Biochemist: This site on a tetratricopeptide repeat protein from Planctomycetota is mostly helical, with greasy side chains lying among charged and polar ones. How does an antibody Fv cover the former while giving the latter suitable partners?

The target: MSEQTPGKLYDAAMKLKAEGNLEGCVDALKNILTIDPNHVQTHMALGVHQQKLGRFEEAIFHAKKVSELEPTDAFSFTQLSVIYQRCGKIFEAEEAMARAREIQGTPQRH

The starting Fv: VH: QVQLQESGPGLVKPSQTLSLTCSFSGFSLSTGGVIVGWIRQPSGKGLEWLAHISGSGFTEYNPSLKSRLTISKDTSKNQVSLKITSVTAADTAVYFCARMDLLDKYFDSWGQGTLVTVSS VL: DIQMTQSTSSLSASVGDRVTITCRASQSISDELNWYQQKPGKAVKLLIYWASRLASGVPSRFSGSGSGTDYTLTISSLQQEDFATYFCQQDYSFLFTFGQGTKLEIK

Structural biologist: The structures and binding effects here are all computed, with no binder made or assayed. HC and LC mark the antibody's heavy and light chains, each numbered sequentially; residues without a chain label are the target's.

Biochemist: Tell me whether HC Gly57Val + LC Arg53Leu affects binding.

Structural biologist: It seems to: predicted binding weakens sharply. Originally, HC Gly57 grazes Arg101 and Gln104, and LC Arg53 skims the stretch from Lys17 to Gly20. The variant cannot be placed reliably, so its contacts offer no explanation, and neither edit can be singled out. The start remains the current lead.

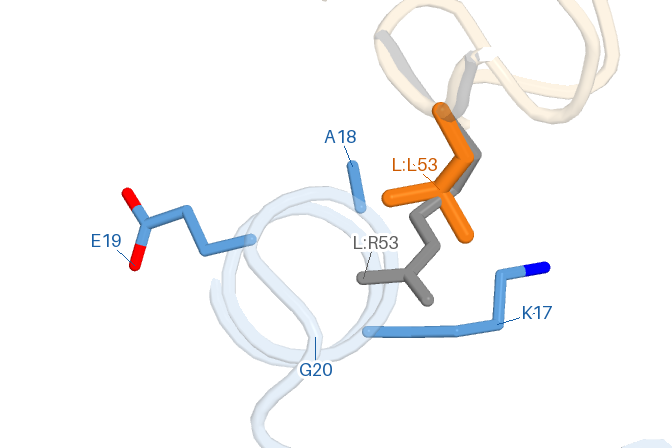
LC Arg53Leu overlaid on the earlier pose near Lys17, Ala18, Glu19 and Gly20, with the old side chain gray, the new orange and target residues blue. The close-ups each come from a single predicted structure, whose polar contacts are dashed; the text follows the consensus of the predictions, so the two can differ.

Biochemist: Explain what HC Phe58Tyr does.

Structural biologist: It greatly impairs modelled binding. HC Phe58 rests against Ala74, Thr78 and Gln104. Tyrosine adds only a hydroxyl, yet no dependable pose emerges, and the cause is unclear.

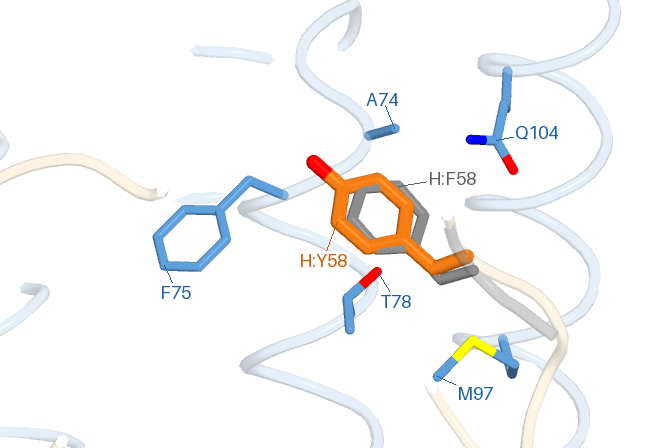
HC Phe58Tyr overlaid on the earlier pose, beside Ala74, Phe75, Thr78 and Gln104.

Biochemist: Is HC Leu102Phe + LC Ser28Arg likely to hurt the interaction?

Structural biologist: Yes, the predicted loss is large. HC Leu102, in CDR-H3, sits on Thr78 and Val82, while LC Ser28 just reaches Asp11. Both replacements are bulkier, so crowding is conceivable, but the variant's placement is too uncertain to tell.

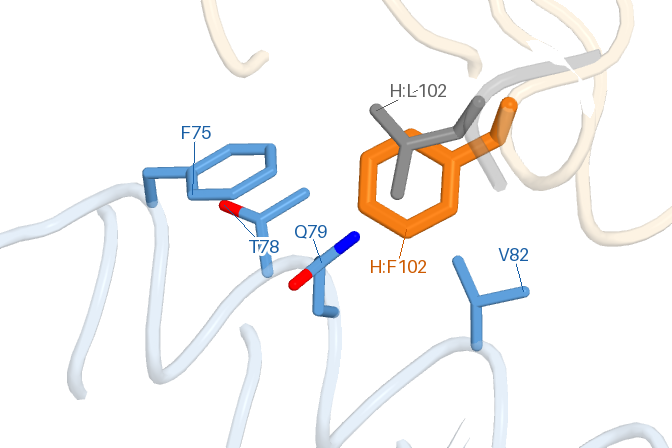
HC Leu102Phe overlaid on the earlier pose, with Phe75, Thr78, Gln79 and Val82.

Biochemist: Does HC Gly33Phe affect binding?

Structural biologist: Apparently so: computed binding is far weaker. This CDR-H1 glycine lightly touches Val82, Gln85 and Arg86. A ring may not fit there, though there is no trustworthy pose to confirm it.

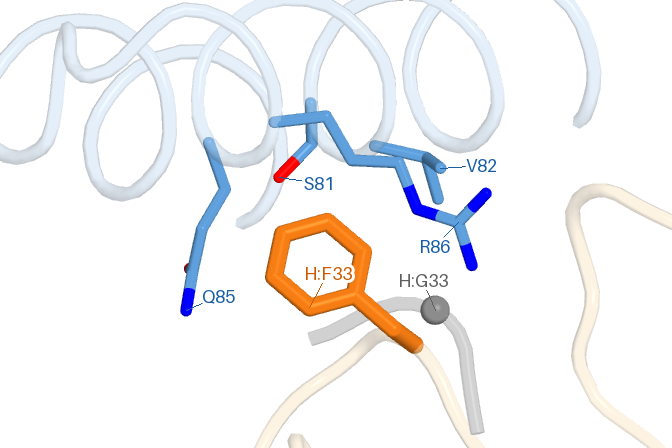
HC Gly33Phe with Ser81, Val82, Gln85 and Arg86.

Biochemist: What does HC Gly32Leu + HC Leu103Val do?

Structural biologist: It severely impairs predicted binding. The HC Gly32 backbone hydrogen-bonds to Gln85, and HC Leu103 nestles among Val48, Gln79, Val82 and Arg86. Valine might fall short of those partners, but two edits and an unsettled pose leave that a guess.

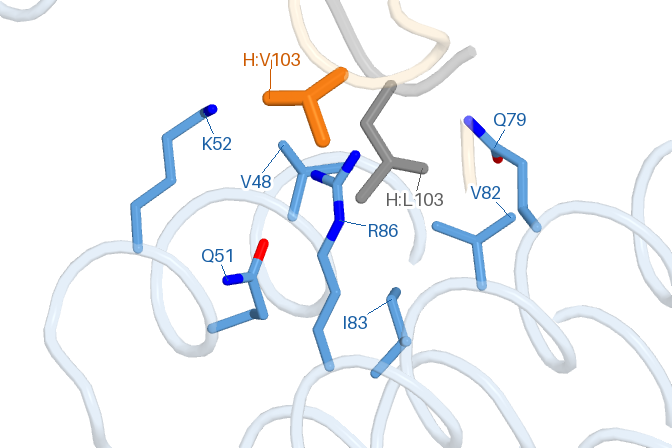
HC Leu103Val overlaid on the earlier pose, among Val48, Gln79, Val82 and Arg86.

Biochemist: Would HC Gly32Pro + HC Phe58Tyr hurt?

Structural biologist: No, it is predicted to help, and it becomes the current lead. HC Pro32 leans on Gln85, and its backbone hydrogen bond now goes to Arg86. HC Tyr58 keeps the old ring's partners and adds Phe75, although HC Leu103 loses touch with Arg86. Since the tyrosine alone fares badly, proline makes the difference in this pair, perhaps by restricting the loop's shape.

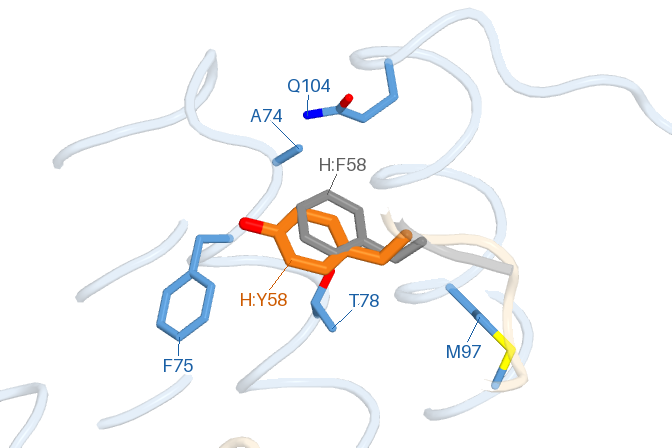
HC Phe58Tyr with Ala74, Phe75, Thr78, Met97 and Gln104.

Biochemist: Tell me whether HC Pro32Thr + LC Phe94Asn changes anything.

Structural biologist: It seems to: modelled binding improves, and both edits carry forward. HC Thr32 keeps the backbone bond to Arg86, lies against Val82, Gln85 and Arg86, and adds a hydrogen bond to Gln85. LC Asn94 touches Phe75, as the phenylalanine does. Threonine's methyl and hydroxyl plausibly suit that mixed patch, but this trial doesn't separate the edits.

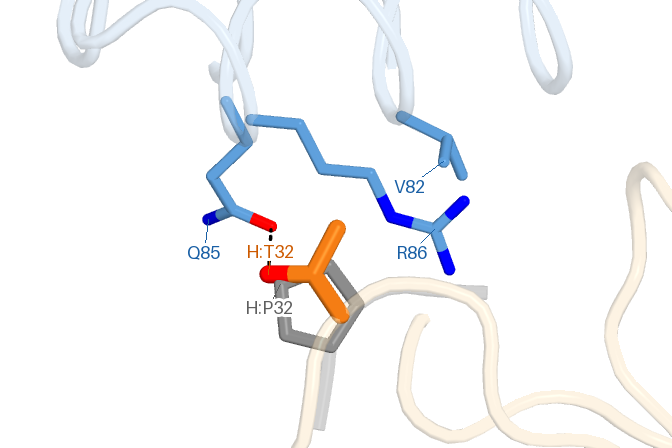
HC Pro32Thr with Val82, Gln85 and Arg86.

Biochemist: Explain the effect of HC Leu103Tyr + LC Ser52Asp.

Structural biologist: Predicted binding falls steeply, and the antibody sits differently. HC Tyr103 meets Gln85 instead of leucine's Val48, Gln79 and Val82. LC Asp52 trades serine's hydrogen bond with the Ala18 backbone for salt bridges to Lys17 and Lys52. The new charge pairs apparently cannot make up for the original fit.

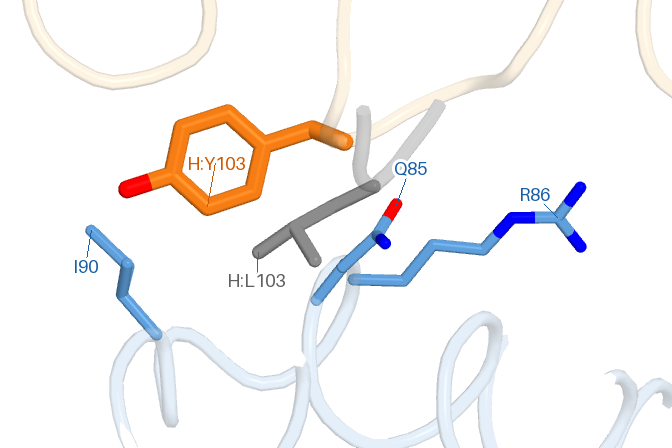
HC Leu103Tyr near Gln85, Arg86 and Ile90, with the old binder overlaid on the new pose.

Biochemist: Is LC Asn94Arg likely to harm the interaction?

Structural biologist: No, it is expected to strengthen it, and this is now the current lead. The CDR-L3 arginine keeps the Phe75 contact and adds a salt bridge to Asp73. Its long stem can lie along the ring while its positive tip reaches the carboxylate, which probably explains the gain.

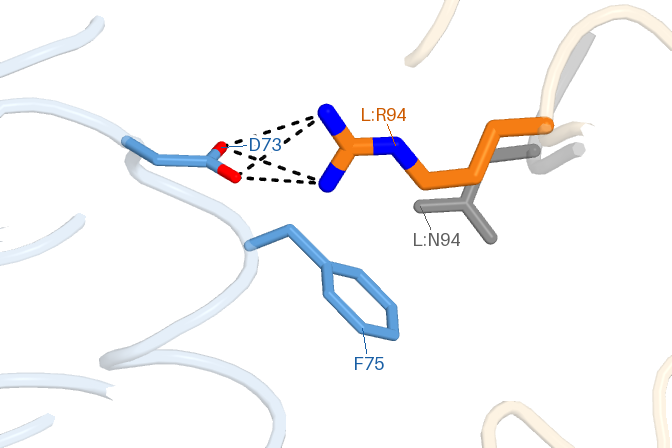
LC Asn94Arg with Asp73 and Phe75.

Biochemist: Does HC Gly33Gln + LC Arg94Tyr alter binding?

Structural biologist: It appears to: computed binding is much weaker. HC Gln33 makes fuller contact with Val82 and Arg86 and hydrogen-bonds to the latter. However, neighbouring HC Thr32 loses its hold on Gln85 and its backbone bond to Arg86, while picking up Met97. LC Tyr94 keeps Phe75 but forfeits the Asp73 salt bridge. Either set of losses could be responsible.

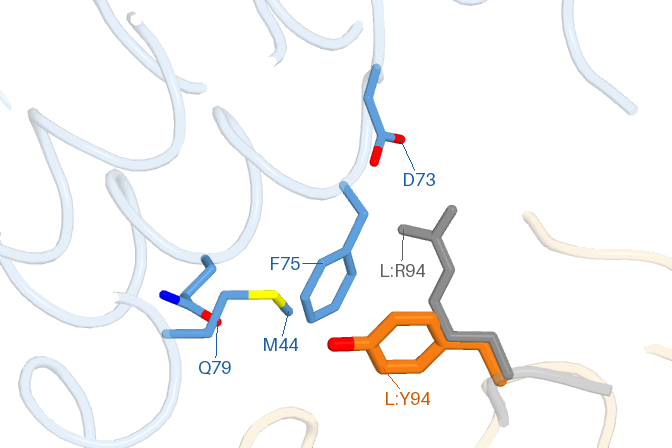
LC Arg94Tyr with Met44, Asp73, Phe75 and Gln79.

Biochemist: What does LC Ser30Val do to binding?

Structural biologist: It impairs it greatly, by prediction. In the current lead, this CDR-L1 serine fits against Tyr10, Asp11 and Met14 and hydrogen-bonds to Asp11. Valine keeps the same neighbours but has no hydroxyl, so it likely covers the carboxylate without satisfying it.

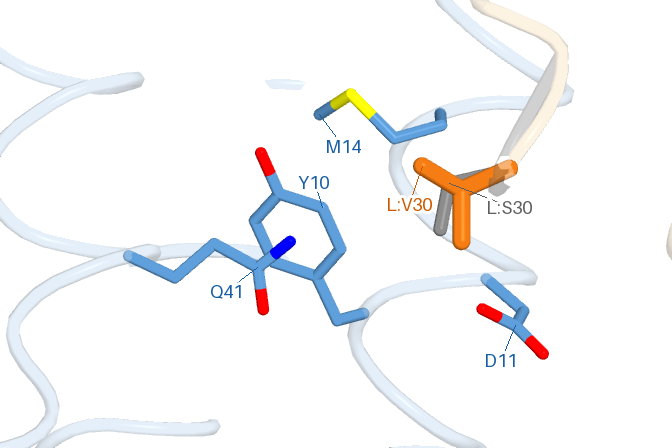
LC Ser30Val with Tyr10, Asp11, Met14 and Gln41.

Biochemist: Would LC Ser30Met hurt?

Structural biologist: Yes, modelled binding drops a long way. Methionine lies against Gly7 and Tyr10, abandoning Asp11 and Met14, and LC Asp31 no longer rests against Lys15. Both hydrophobic replacements lose the Asp11 hydrogen bond, which suggests that it matters.

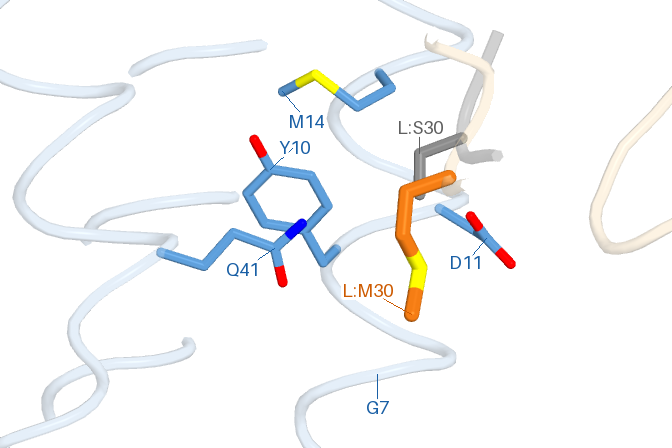
LC Ser30Met with Gly7, Tyr10, Asp11 and Met14.

Biochemist: Tell me whether HC Tyr58Asn makes a difference.

Structural biologist: It seems to: predicted binding weakens. Asparagine retains Thr78 and forms a hydrogen bond to Gln104, but gives up Ala74 and Phe75. The polar bond probably doesn't repay the loss of the ring's broad surface.

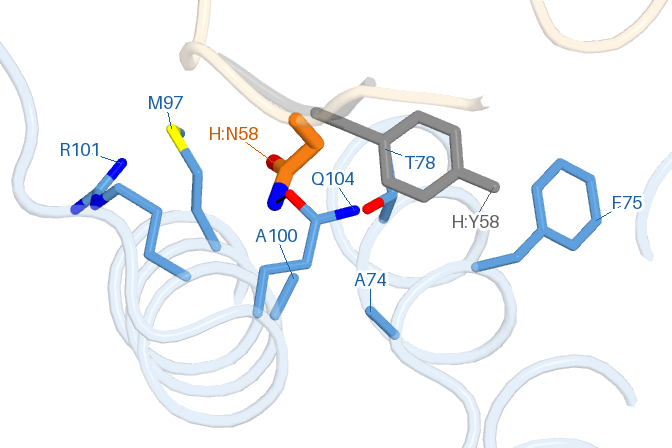
HC Tyr58Asn with Ala74, Phe75, Thr78 and Gln104.

Biochemist: Explain what HC Tyr58Leu + HC Asp101Ser does.

Structural biologist: It sharply reduces computed binding. HC Leu58 keeps Thr78 and Gln104 but exchanges Ala74 and Phe75 for Ala100 and Arg101. HC Ser101 hardly reaches Arg86, with which the aspartate forms a salt bridge. The HC Thr32 backbone bond to Arg86 also goes, as does the packing between LC Asp31 and Lys15.

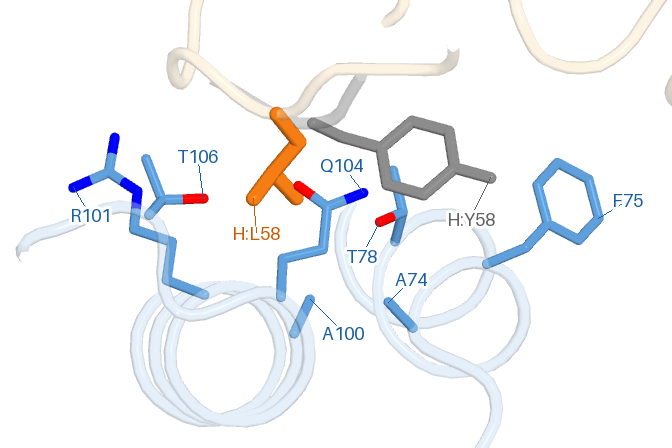
HC Tyr58Leu with Ala74, Phe75, Thr78, Ala100, Arg101 and Gln104.

Biochemist: Is HC Tyr58Leu + LC Tyr92Trp likely to do harm?

Structural biologist: Yes, binding is predicted to weaken. HC Leu58 shifts as before, and LC Trp92 still touches Gln41 but lacks tyrosine's hydrogen bond to it. The previous trial shares the leucine and falls further, which hints that the salt bridge to Arg86 is valuable.

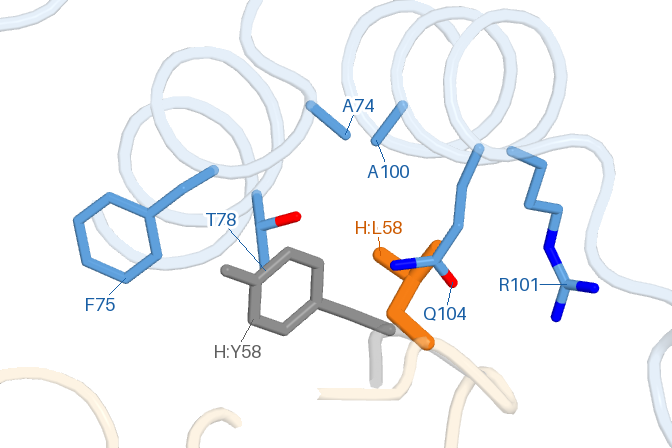
HC Tyr58Leu beside Ala74, Phe75, Thr78, Ala100, Arg101 and Gln104.

Biochemist: Does LC Tyr92Val affect binding?

Structural biologist: It doesn't appear to: predicted binding is about the same, and the current lead stays. Valine loses the hydrogen bond and most of the contact with Gln41, so that interaction seems to contribute little.

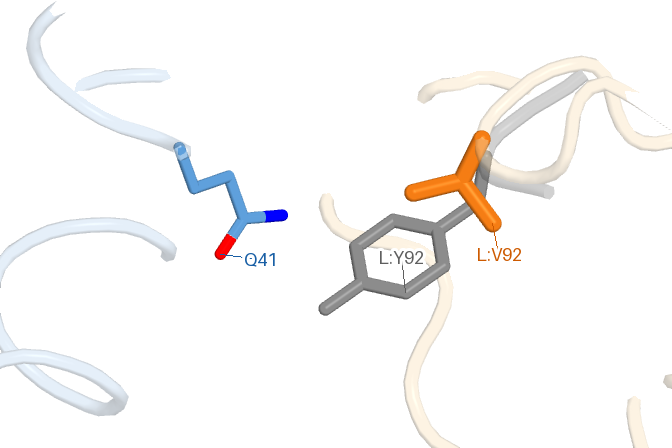
LC Tyr92Val with Gln41.

Biochemist: Which design comes out best overall?

Structural biologist: The one carrying HC Gly32Thr + HC Phe58Tyr + LC Phe94Arg relative to the start. Its predicted binding is far better than the start's, and its interface is modelled with confidence.

Its sequence: VH: QVQLQESGPGLVKPSQTLSLTCSFSGFSLSTTGVIVGWIRQPSGKGLEWLAHISGSGYTEYNPSLKSRLTISKDTSKNQVSLKITSVTAADTAVYFCARMDLLDKYFDSWGQGTLVTVSS VL: DIQMTQSTSSLSASVGDRVTITCRASQSISDELNWYQQKPGKAVKLLIYWASRLASGVPSRFSGSGSGTDYTLTISSLQQEDFATYFCQQDYSRLFTFGQGTKLEIK

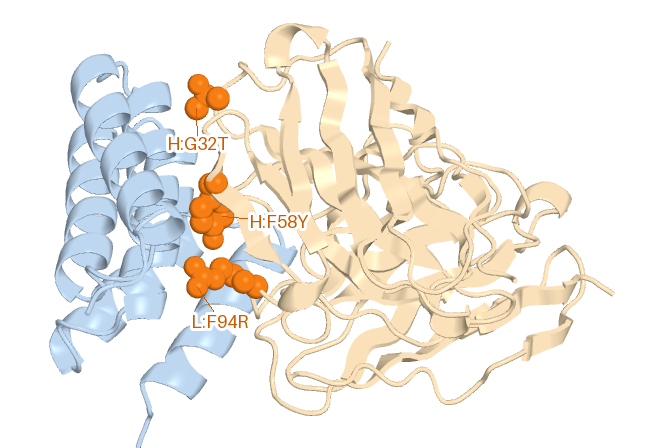
The whole final complex, with the target pale blue, the binder pale orange and side chains that differ from the start as orange spheres.

Biochemist: So what does this target want from a binder?

Structural biologist: The predictions favor a nonpolar centre bordered by well-matched polar groups. Single edits give the clearest evidence: LC Arg94 to span Phe75 and Asp73, the small hydroxyl-bearing LC Ser30 for Asp11, and a ring at HC position 58 over Ala74, Phe75 and Thr78. Tyrosine there depends on context, faring well with proline or threonine at HC position 32 but poorly with glycine.

Paired edits suggest, less firmly, HC Thr32 against Gln85 and Arg86, an acidic HC Asp101 for Arg86, and medium-sized aliphatic side chains, HC Leu102 and HC Leu103, around Val82. HC Asp104 also pairs with Lys52, and LC Trp50 lies against Lys17 and Lys52, though no trial probes them. LC position 92 tolerates valine.

The predictions argue against enlarging HC Gly33, putting aromatics in place of those central leucines, making LC position 30 hydrophobic, or removing the partners of Asp73 and Arg86. They also disfavor gaining a hydrogen bond or salt bridge at the expense of the surrounding fit.